# Side-chain changes in a minibinder against an NTF2 family protein

The target, a nuclear transport factor 2 family protein from Cupriavidus: MNRRNVLVLAATSVAGLHAAGASAQQSSGIEAIKAANQAFYAALSARDTKAMVALWANKPYVVNIGPRSKTVAVGYADAVSGYWPAAFDAFSEMAVSPASIDQVQTDGKLAWVIGTESAVLQPRAGGEALKFETFFTNIFEKNGSRWLLVSHHAQVIPK

The starting design, a 63-residue minibinder: MSSPLEEAYGLTPAEAAAVERIARENGGLTPAELLYDYFAGRDPESPELRQILERARARRERR

Backbone model:
């Protein structure tokens, strides 16, 4: 069975463009996933609650494990709408960005981006900035034309 | 202007004051530190705080 050309044909119309059409569709999909990942770090570093919560799927299965978390936060309320305002209020600076992107993969419905983060967090209460690196995994789910976060996991890399 | 707690979590003034009291009673934390520890699972053992946050969540979701 040829499975096929039916799925690919929704995206391409010419035999000479089958491989090119598939390549363009894959490249466009990967670019959208990379953009969604970058938007997460932009919202995080700006400490922008409104932007941040809008980047996540509003689903009971979303997960958040930050670099200082001791448990797994599950569900939109605990993992997203409760977590992010608290984090953004606890730190006056959150300079967090990918130091490397080591994998960007998708099956068309789910996507995962894996790499490392470089982080500088300044506690609002004062004291020394926290500086560290993490391994991260960000998982996205396609919702219409958008890729929304369903899981963020950042684990501190021991020094 | 309302306090950041009232705005961010939809707390009443009485609930915001309770969060401030709970923070003081738990080692002199600021409310921000208390809430971050709560959502990060670093200090999850406050049934009163959980009830405050759940009640506020329920109010917001009714709208």
């Amino acid at each position: 069975m040829n499975r096929r050309n039916v799925l690919v044909l929704a995206a391409t119309s010419v035999a000479g463009l089958h491989a090119a059409g598939a390549s363009a569709q894959q490249s466009s999909g990967i670019e959208a996933i990379k953009a969604a990942n970058q938007a997460f770090y932009a919202a995080l570093s700006a400490r922008d609650t409104k932007a941040m919560v809008a980047l996540w799927a509003n689903k009971p299965y979303v997960v958040n494990i930050g670099p200082r978390s001791k448990t797994v936060a599950v569900g939109y309320a605990d993992a997203v709408s409760g977590y992010w305002p608290a984090a953004f209020d606890a730190f006056s600076e959150m300079a967090v960005s990918p130091a490397s992107i080591d994998q960007v993969q998708t099956d068309g419905k789910l996507a995962w981006v894996i790499g490392t983060e470089s982080a500088v967090l300044q506690p609002r209460a004062g004291g020394e900035a926290l500086k560290f690196e993490t391994f991260f995994t960000n998982i996205f789910e396609k919702n219409g034309s958008r890729w929304l976060l369903v899981s963020h996991h950042a684990q501190v890399i021991p020094k | 202007m309302s306090s950041p707690l009232e705005e961010a979590y939809g707390l009443t003034p009485a609930e915001a004051a309770a969060v401030e009291r709970i923070a003081r009673e738990n080692g002199g934390l600021t409310p921000a530190e208390l809430l971050y520890d709560y959502f990060a699972g670093r200090d999850p053992e406050s049934p009163e705080l959980r009830q405050i946050l759940e009640r506020a969540r329920a109010r917001r979701e009714r709208r």

The site is largely helical. On the target, small residues (A77, S81, G82, P85, A86, A87, A90) lie among the aromatic Y83 and F91 and the acidic D78 and D89. A neighbouring loop carries the basic R68 and K70, and another helix presents T49, K50 and V53. The starting binder meets the target mainly through its helix 3, with further contacts from helices 1 and 4.

Every binding outcome, like every structure, comes from computation rather than measurement. Each mutant is compared with its parent, the best design up to that point. All changed positions belong to the binder.

## 1. Positions 36 and 41

The changes are Y to M at position 36 and G to Y at position 41. Y36, in helix 3, lies against target R68, Y83, A86, A87, A90 and F91, while G41, in the following loop, grazes target K70 and T71. As a result of the pair, much predicted affinity is lost. No reliable pose emerges, and the parent stays. Losing a broad aromatic contact or crowding the loop could each be responsible.

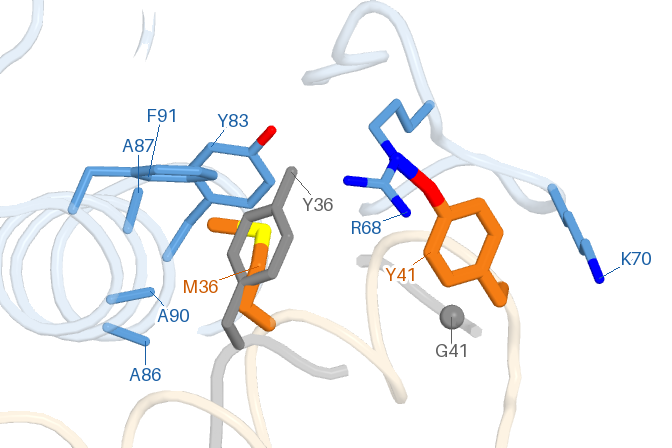
Y to M at position 36 and G to Y at position 41 near target R68, K70, Y83 and F91, with old side chains gray, new ones orange and target residues blue. Here and below, any dashes link polar atoms that lie close in one sampled model; a bond that most other predictions lack is treated as absent in the text.

## 2. Position 36

Y to Q at position 36 alone replaces the ring that rests on target Y83, F91 and their neighbours. Of the two designs, the parent is by far the better predicted binder and is kept. The mutant cannot be placed with confidence. A slimmer, polar side chain probably covers this mostly nonpolar patch poorly.

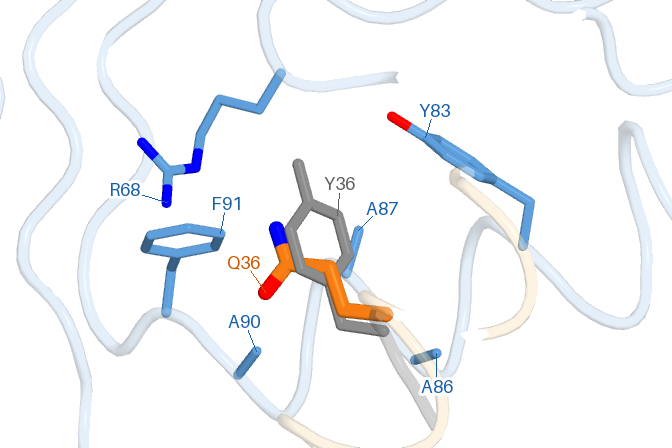
Y to Q at position 36, with target R68, Y83, A86, A87, A90 and F91.

## 3. Positions 39 and 40

This mutant combines F to Y at position 39 with A to Y at position 40, both in helix 3. F39 contacts target D78, G82 and Y83, and A40 forms a backbone-to-backbone hydrogen bond with target K70. The predicted verdict is a large loss, so neither is adopted. There is no dependable pose to inspect, although either the added hydroxyl or the bulk beside the target loop may fit badly.

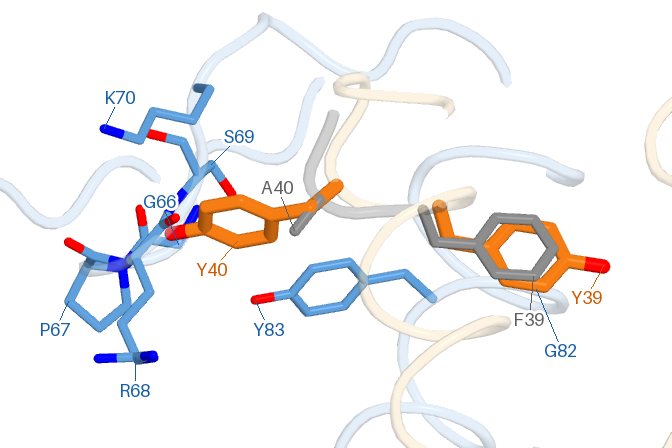
F to Y at position 39 and A to Y at position 40, with target R68, K70, G82 and Y83.

## 4. Position 33

E to M at position 33 alters a helix 3 residue that only brushes target A125. With this change, the binder is predicted to bind more tightly, and the mutant becomes the parent. M33 settles against target A90 and F91. A flexible hydrophobic chain likely suits these residues better than a carboxylate, extending the patch already covered by the binder's Y36.

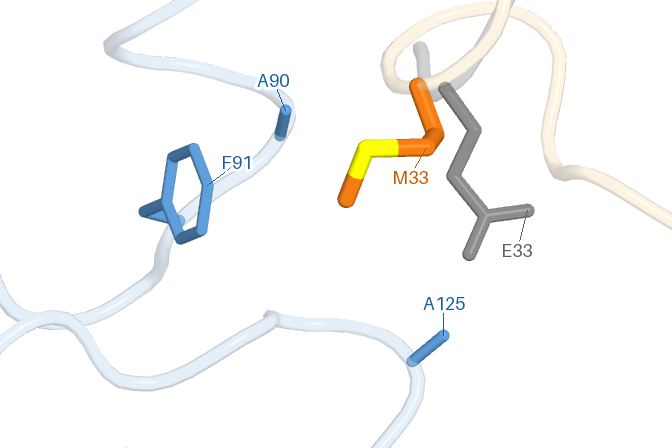
E to M at position 33, with target A90, F91 and A125.

## 5. Position 60

R to H at position 60 changes a helix 4 residue with no persistent target contact. As a result, predicted affinity falls sharply, and the parent is retained. The mutant has no trustworthy pose, an effect the contacts do not explain.

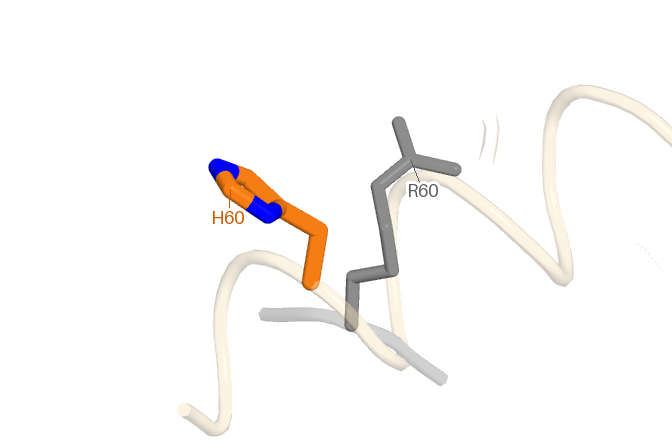
R to H at position 60, with no target residue near enough to be drawn.

## 6. Positions 5, 32 and 39

The changes are L to F at position 5, A to S at position 32 and F to Y at position 39. L5, in helix 1, touches target D89. In helix 3, A32 touches target D89 and A90, and F39 rests on target D78, G82 and Y83. The parent is the better predicted binder of the two and remains.

F5 makes no lasting contact, S32 hydrogen-bonds to target D89 but leaves A90, and Y39 keeps the same partners. Binder D37 gains a salt bridge with target R68. The new polar bonds apparently do not offset the costs, which cannot be assigned to one change.

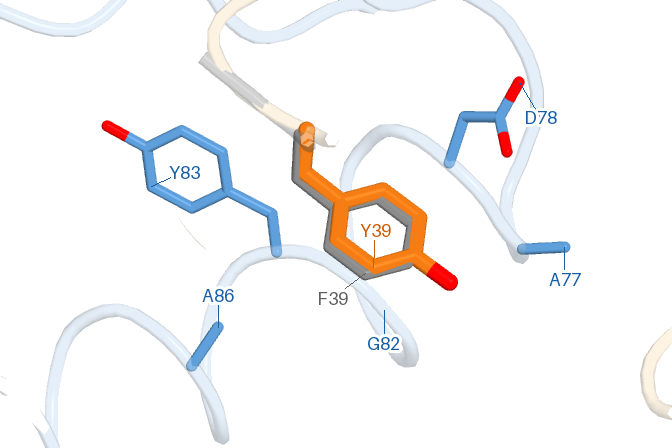
F to Y at position 39, with target D78, G82, Y83 and A86.

## 7. Positions 40 and 60

A to Q at position 40 is paired with R to H at position 60. A40 bonds through its backbone to target K70, and R60 has no regular partner. The computed verdict is a loss, and the parent stands.

Q40 preserves the backbone bond and adds contact with target R68 and S69, while H60 remains unengaged. Binder Y9 and F39 gain contact with target A86, but M33 loses target F91. That lost hydrophobic contact may outweigh the additions.

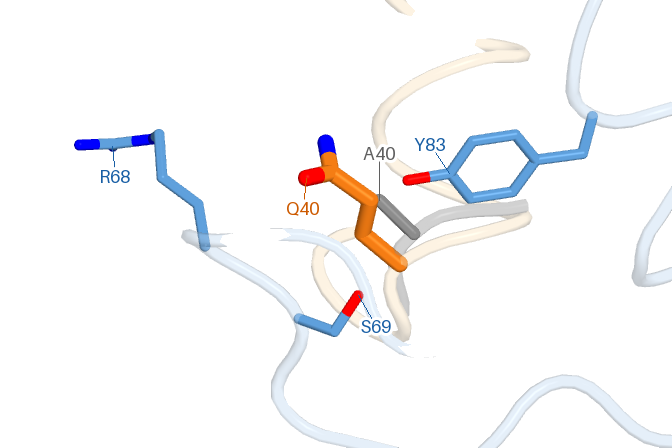
A to Q at position 40, with target R68, S69 and Y83.

## 8. Positions 33, 39 and 42

This mutant carries M to D at position 33, F to V at position 39 and R to E at position 42. M33 covers target A90 and F91, and F39 covers target D78, G82 and Y83. R42, in a loop, hydrogen-bonds to the backbone of target R68 and lies against the like-charged R68 and K70.

With these changes, the binder is predicted to bind far less tightly, and all are dropped. No convincing pose is found. Although E42 could complement the basic loop, any benefit is probably overwhelmed by weakening two hydrophobic contacts at once.

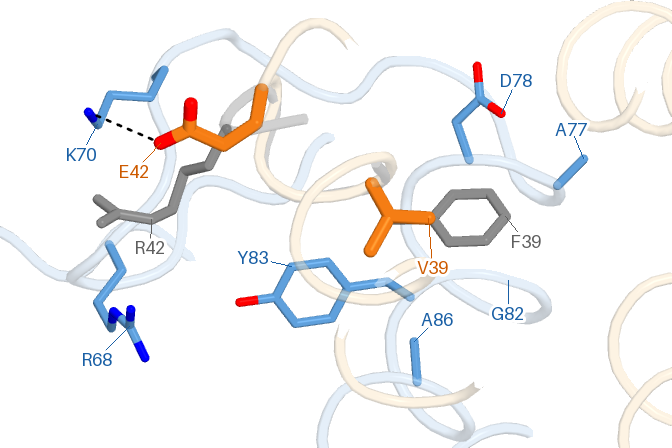
F to V at position 39 and R to E at position 42, with target R68, K70, D78, G82 and Y83.

## 9. Positions 5 and 57

The changes are L to E at position 5, which touches target D89, and R to I at position 57, a helix 4 residue touching target A77. Together they cost much of the predicted affinity, leaving the parent in place. The mutant's pose is uncertain. Both changes make the binder more negative near an acidic target residue, D89 or D78, so electrostatics is a plausible cause.

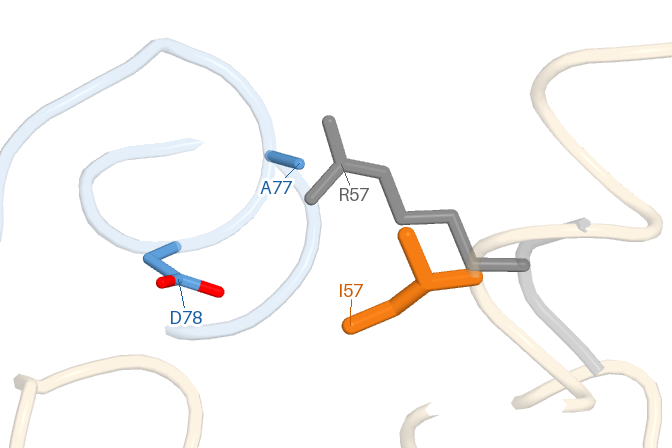
R to I at position 57, with target A77 and D78.

## 10. Positions 32, 40 and 60

A to G at position 32 accompanies A to Q at position 40 and R to H at position 60. A32 contacts target D89 and A90, A40 has its backbone bond to target K70, and R60 lacks a stable contact. Of the two designs, the mutant is the better predicted binder and becomes the parent.

The G32 backbone hydrogen-bonds to target D89. Q40 touches target R68 and S69 and forms backbone bonds with K70 and T71. H60 is still free, and binder D37 gains a salt bridge with target R68. Mutant 7 differs only by retaining A32, so glycine makes the difference in this background. Removing the methyl group probably lets helix 3 approach the target more closely.

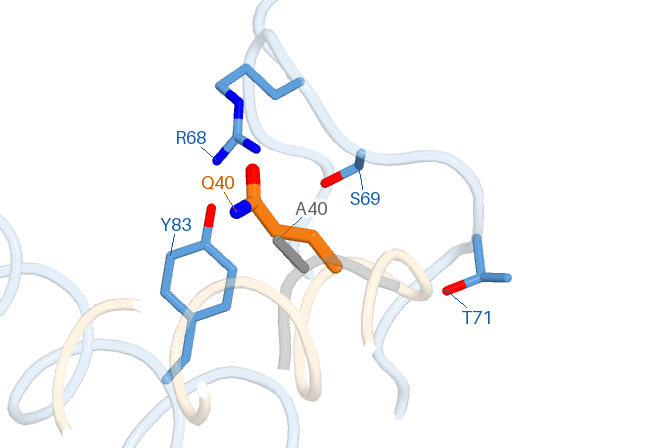
A to Q at position 40, with target R68, S69, T71 and Y83.

## 11. Position 36

Y to Q at position 36 is now made in the new parent, where the ring contacts target Y83, A86, A87, A90 and F91. The predicted verdict is a loss, and Y36 is kept.

Q36 hydrogen-bonds to target R68 and retains every former partner except Y83, which binder Q40 now touches and hydrogen-bonds to. However, binder M33 loses target F91, and both D37 and Q40 lose target R68. As mutant 2 also suggests, an amide seems a poor substitute for the ring.

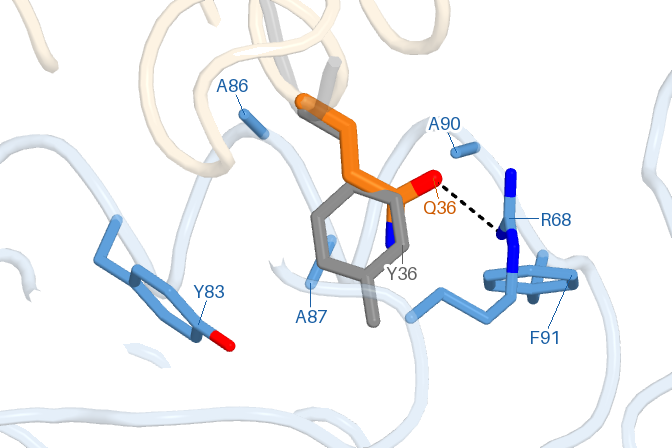
Y to Q at position 36, with target R68, Y83, A86, A87, A90 and F91.

## 12. Position 32

G to K at position 32 adds a positive side chain where the backbone bonds to target D89. With lysine, the binder is expected to bind much less tightly, so the parent is unchanged. No credible pose results. Despite the nearby acid, there is probably too little room for a long side chain.

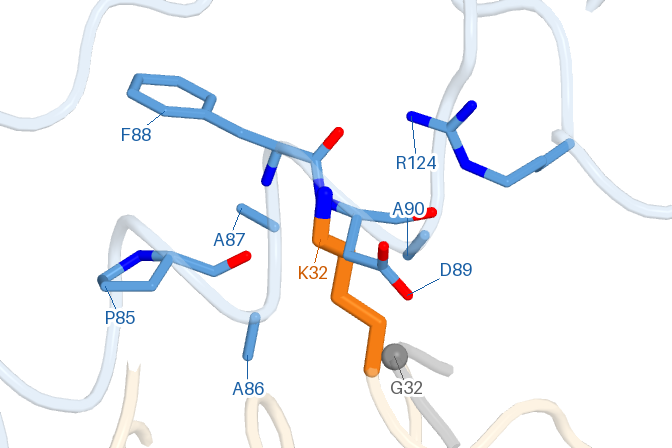
G to K at position 32, with target P85, A86, D89 and A90.

## 13. Positions 8 and 42

The changes are A to W at position 8 and R to N at position 42. A8, in helix 1, touches target P85. R42 bonds to the backbone of target R68 and sits close to the positive charges of R68 and K70. As a result of the pair, predicted affinity rises greatly, and both are carried forward.

W8 reaches target T49, K50 and V53, while N42 touches and hydrogen-bonds to target K70. Binder Y9 exchanges its hydrogen bond to target G82 and contact with P85 for contacts with A77 and S81, including a backbone bond to S81. Binder L5 leaves target D89. Added buried surface and relief of charge repulsion may both contribute, but their shares are unresolved.

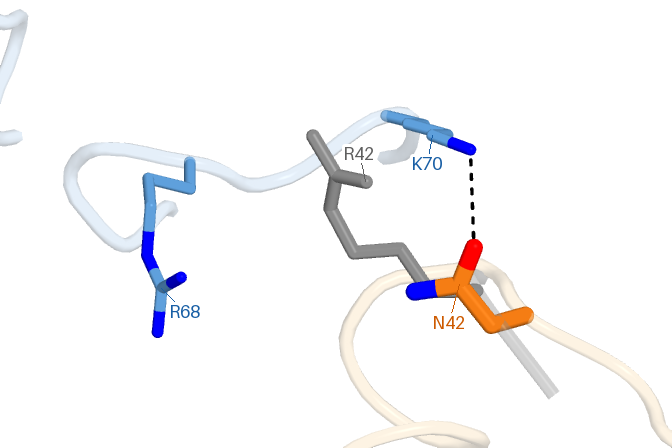
R to N at position 42, with target R68 and K70.

## 14. Position 57

R to G at position 57 removes a side chain that, in this parent, lies against target D78 and forms a salt bridge with it. Of the two, the parent is predicted to bind better and is retained.

G57 makes no consistent contact. Binder W8 gains a hydrogen bond to target S81 and Y9 gains one to D78, but Y9 and H60 lose their bonds to S81, and L5 loses target P85. The missing salt bridge is a likely cause, and glycine may also loosen helix 4.

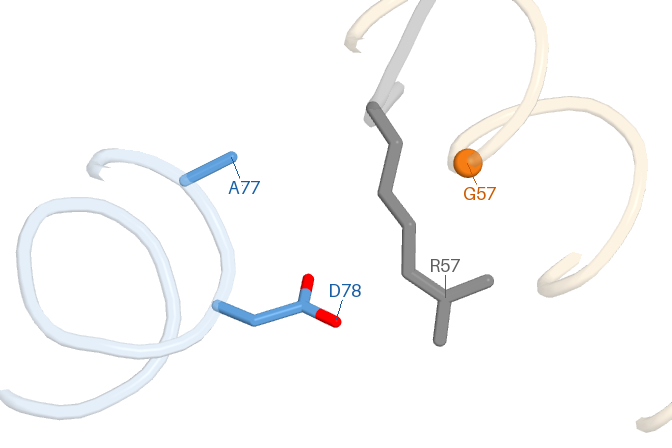
R to G at position 57, with target A77 and D78.

## 15. Position 32

G to M at position 32 places a hydrophobic chain at the backbone contact with target D89. The computed verdict is a large loss, so glycine stays.

M32 touches target P85, A86 and D89, but the backbone hydrogen bond disappears. Binder W8 gains target P85 and Y9 bonds to D78, while L5 loses P85 and Y9 loses S81. As with lysine, bulk here probably prevents close approach.

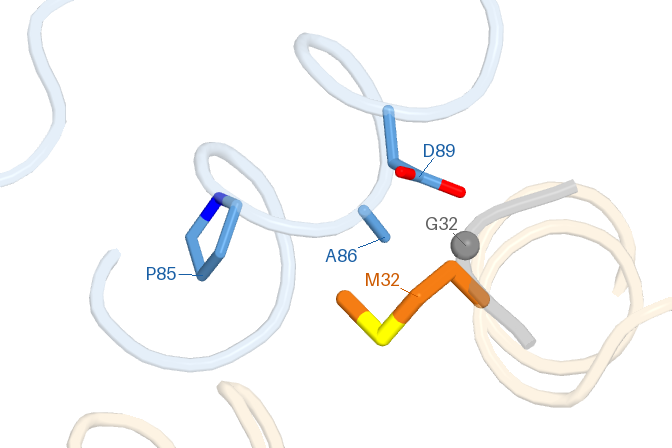
G to M at position 32, with target P85, A86 and D89.

## 16. Position 39

F to W at position 39 enlarges the ring that lies on target D78, G82, Y83 and A86. With tryptophan, the binder is predicted to bind far less tightly, and the change is discarded. The model gives no reliable placement. The space over target G82 may be too confined for a double ring.

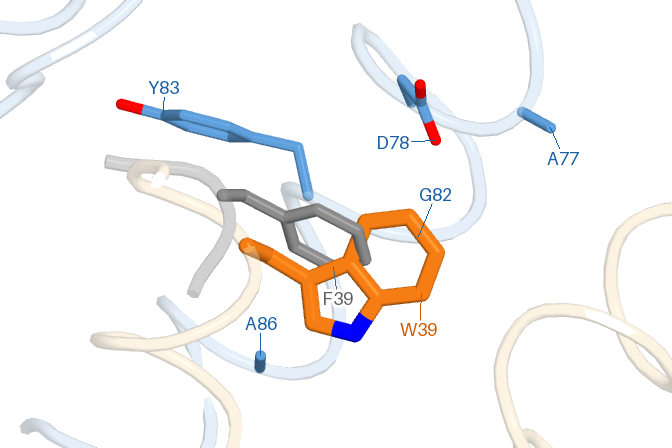
F to W at position 39, with target D78, G82, Y83 and A86.

## 17. Position 39

F to P at position 39 removes the ring from the same four target residues. As a result, predicted affinity drops steeply, and the parent is kept. The complex has no well-defined pose. Proline offers less contact surface and lacks a backbone amide hydrogen, so it may also distort helix 3.

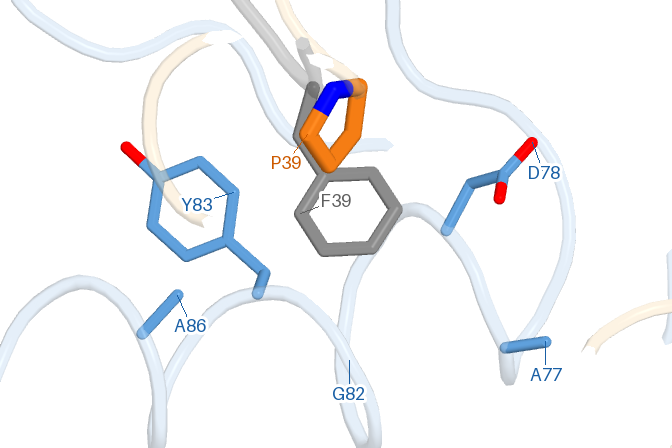
F to P at position 39, with target D78, G82, Y83 and A86.

## 18. Position 8

W to F at position 8 shrinks the aromatic group against target T49, K50 and V53. Neither design is clearly the better predicted binder, so the parent remains. F8 keeps all three contacts, although binder Y9 loses its backbone bond to target S81. A single ring appears sufficient for this patch.

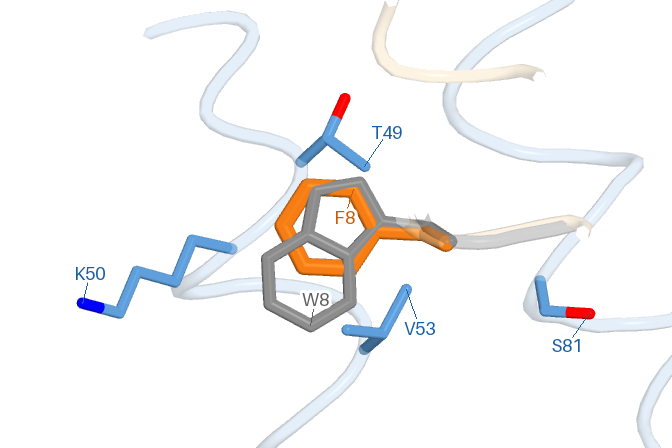
W to F at position 8, with target T49, K50, V53 and S81.

## Final design

The best design overall is mutant 13: MSSPLEEWYGLTPAEAAAVERIARENGGLTPGMLLYDYFQGNDPESPELRQILERARARHERR

It differs from the start by W8, G32, M33, Q40, N42 and H60. It is predicted to bind far better, and its interface is modelled with confidence.

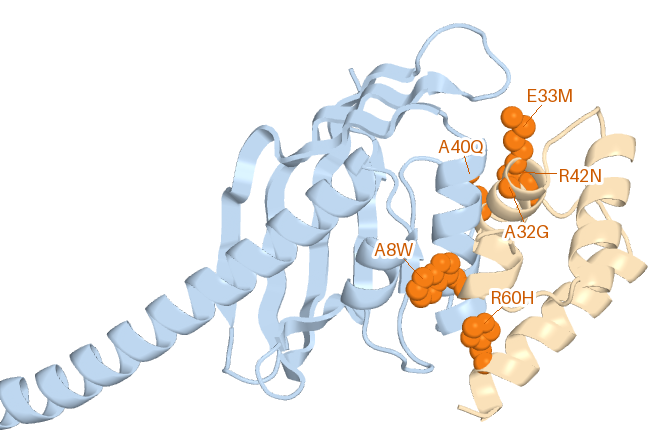
The whole final complex, with the target pale blue, the binder pale orange and side chains that differ from the start as orange spheres.

## What the target wants from a binder

The predictions favor a closely seated helix 3 with a hydrophobic face. Binder Y36 covers target Y83, A86, A87, A90 and F91, and F39 lies over G82. Methionine at position 33 adds contact with target A90, R124 and A125 in the final model. Glycine is preferred at position 32, where its backbone bonds to target D89, as does the binder's T30.

Around this core, the predictions favor an aromatic residue, W or F, at position 8 against target T49, K50 and V53, with Y9 beside target S81 and arginine at position 57 paired with target D78. Neutral, polar Q40 and N42 meet the target's basic loop, and H60 bonds to target S81. None of these three is shown to help alone, and H60 by itself is strongly unfavorable in an earlier parent.

The predictions argue against long side chains at position 32, glutamine at 36 and removal of the arginine at 57. At position 39, tryptophan and proline each fare much worse than phenylalanine, and no mutant carrying tyrosine or valine there improves on its parent.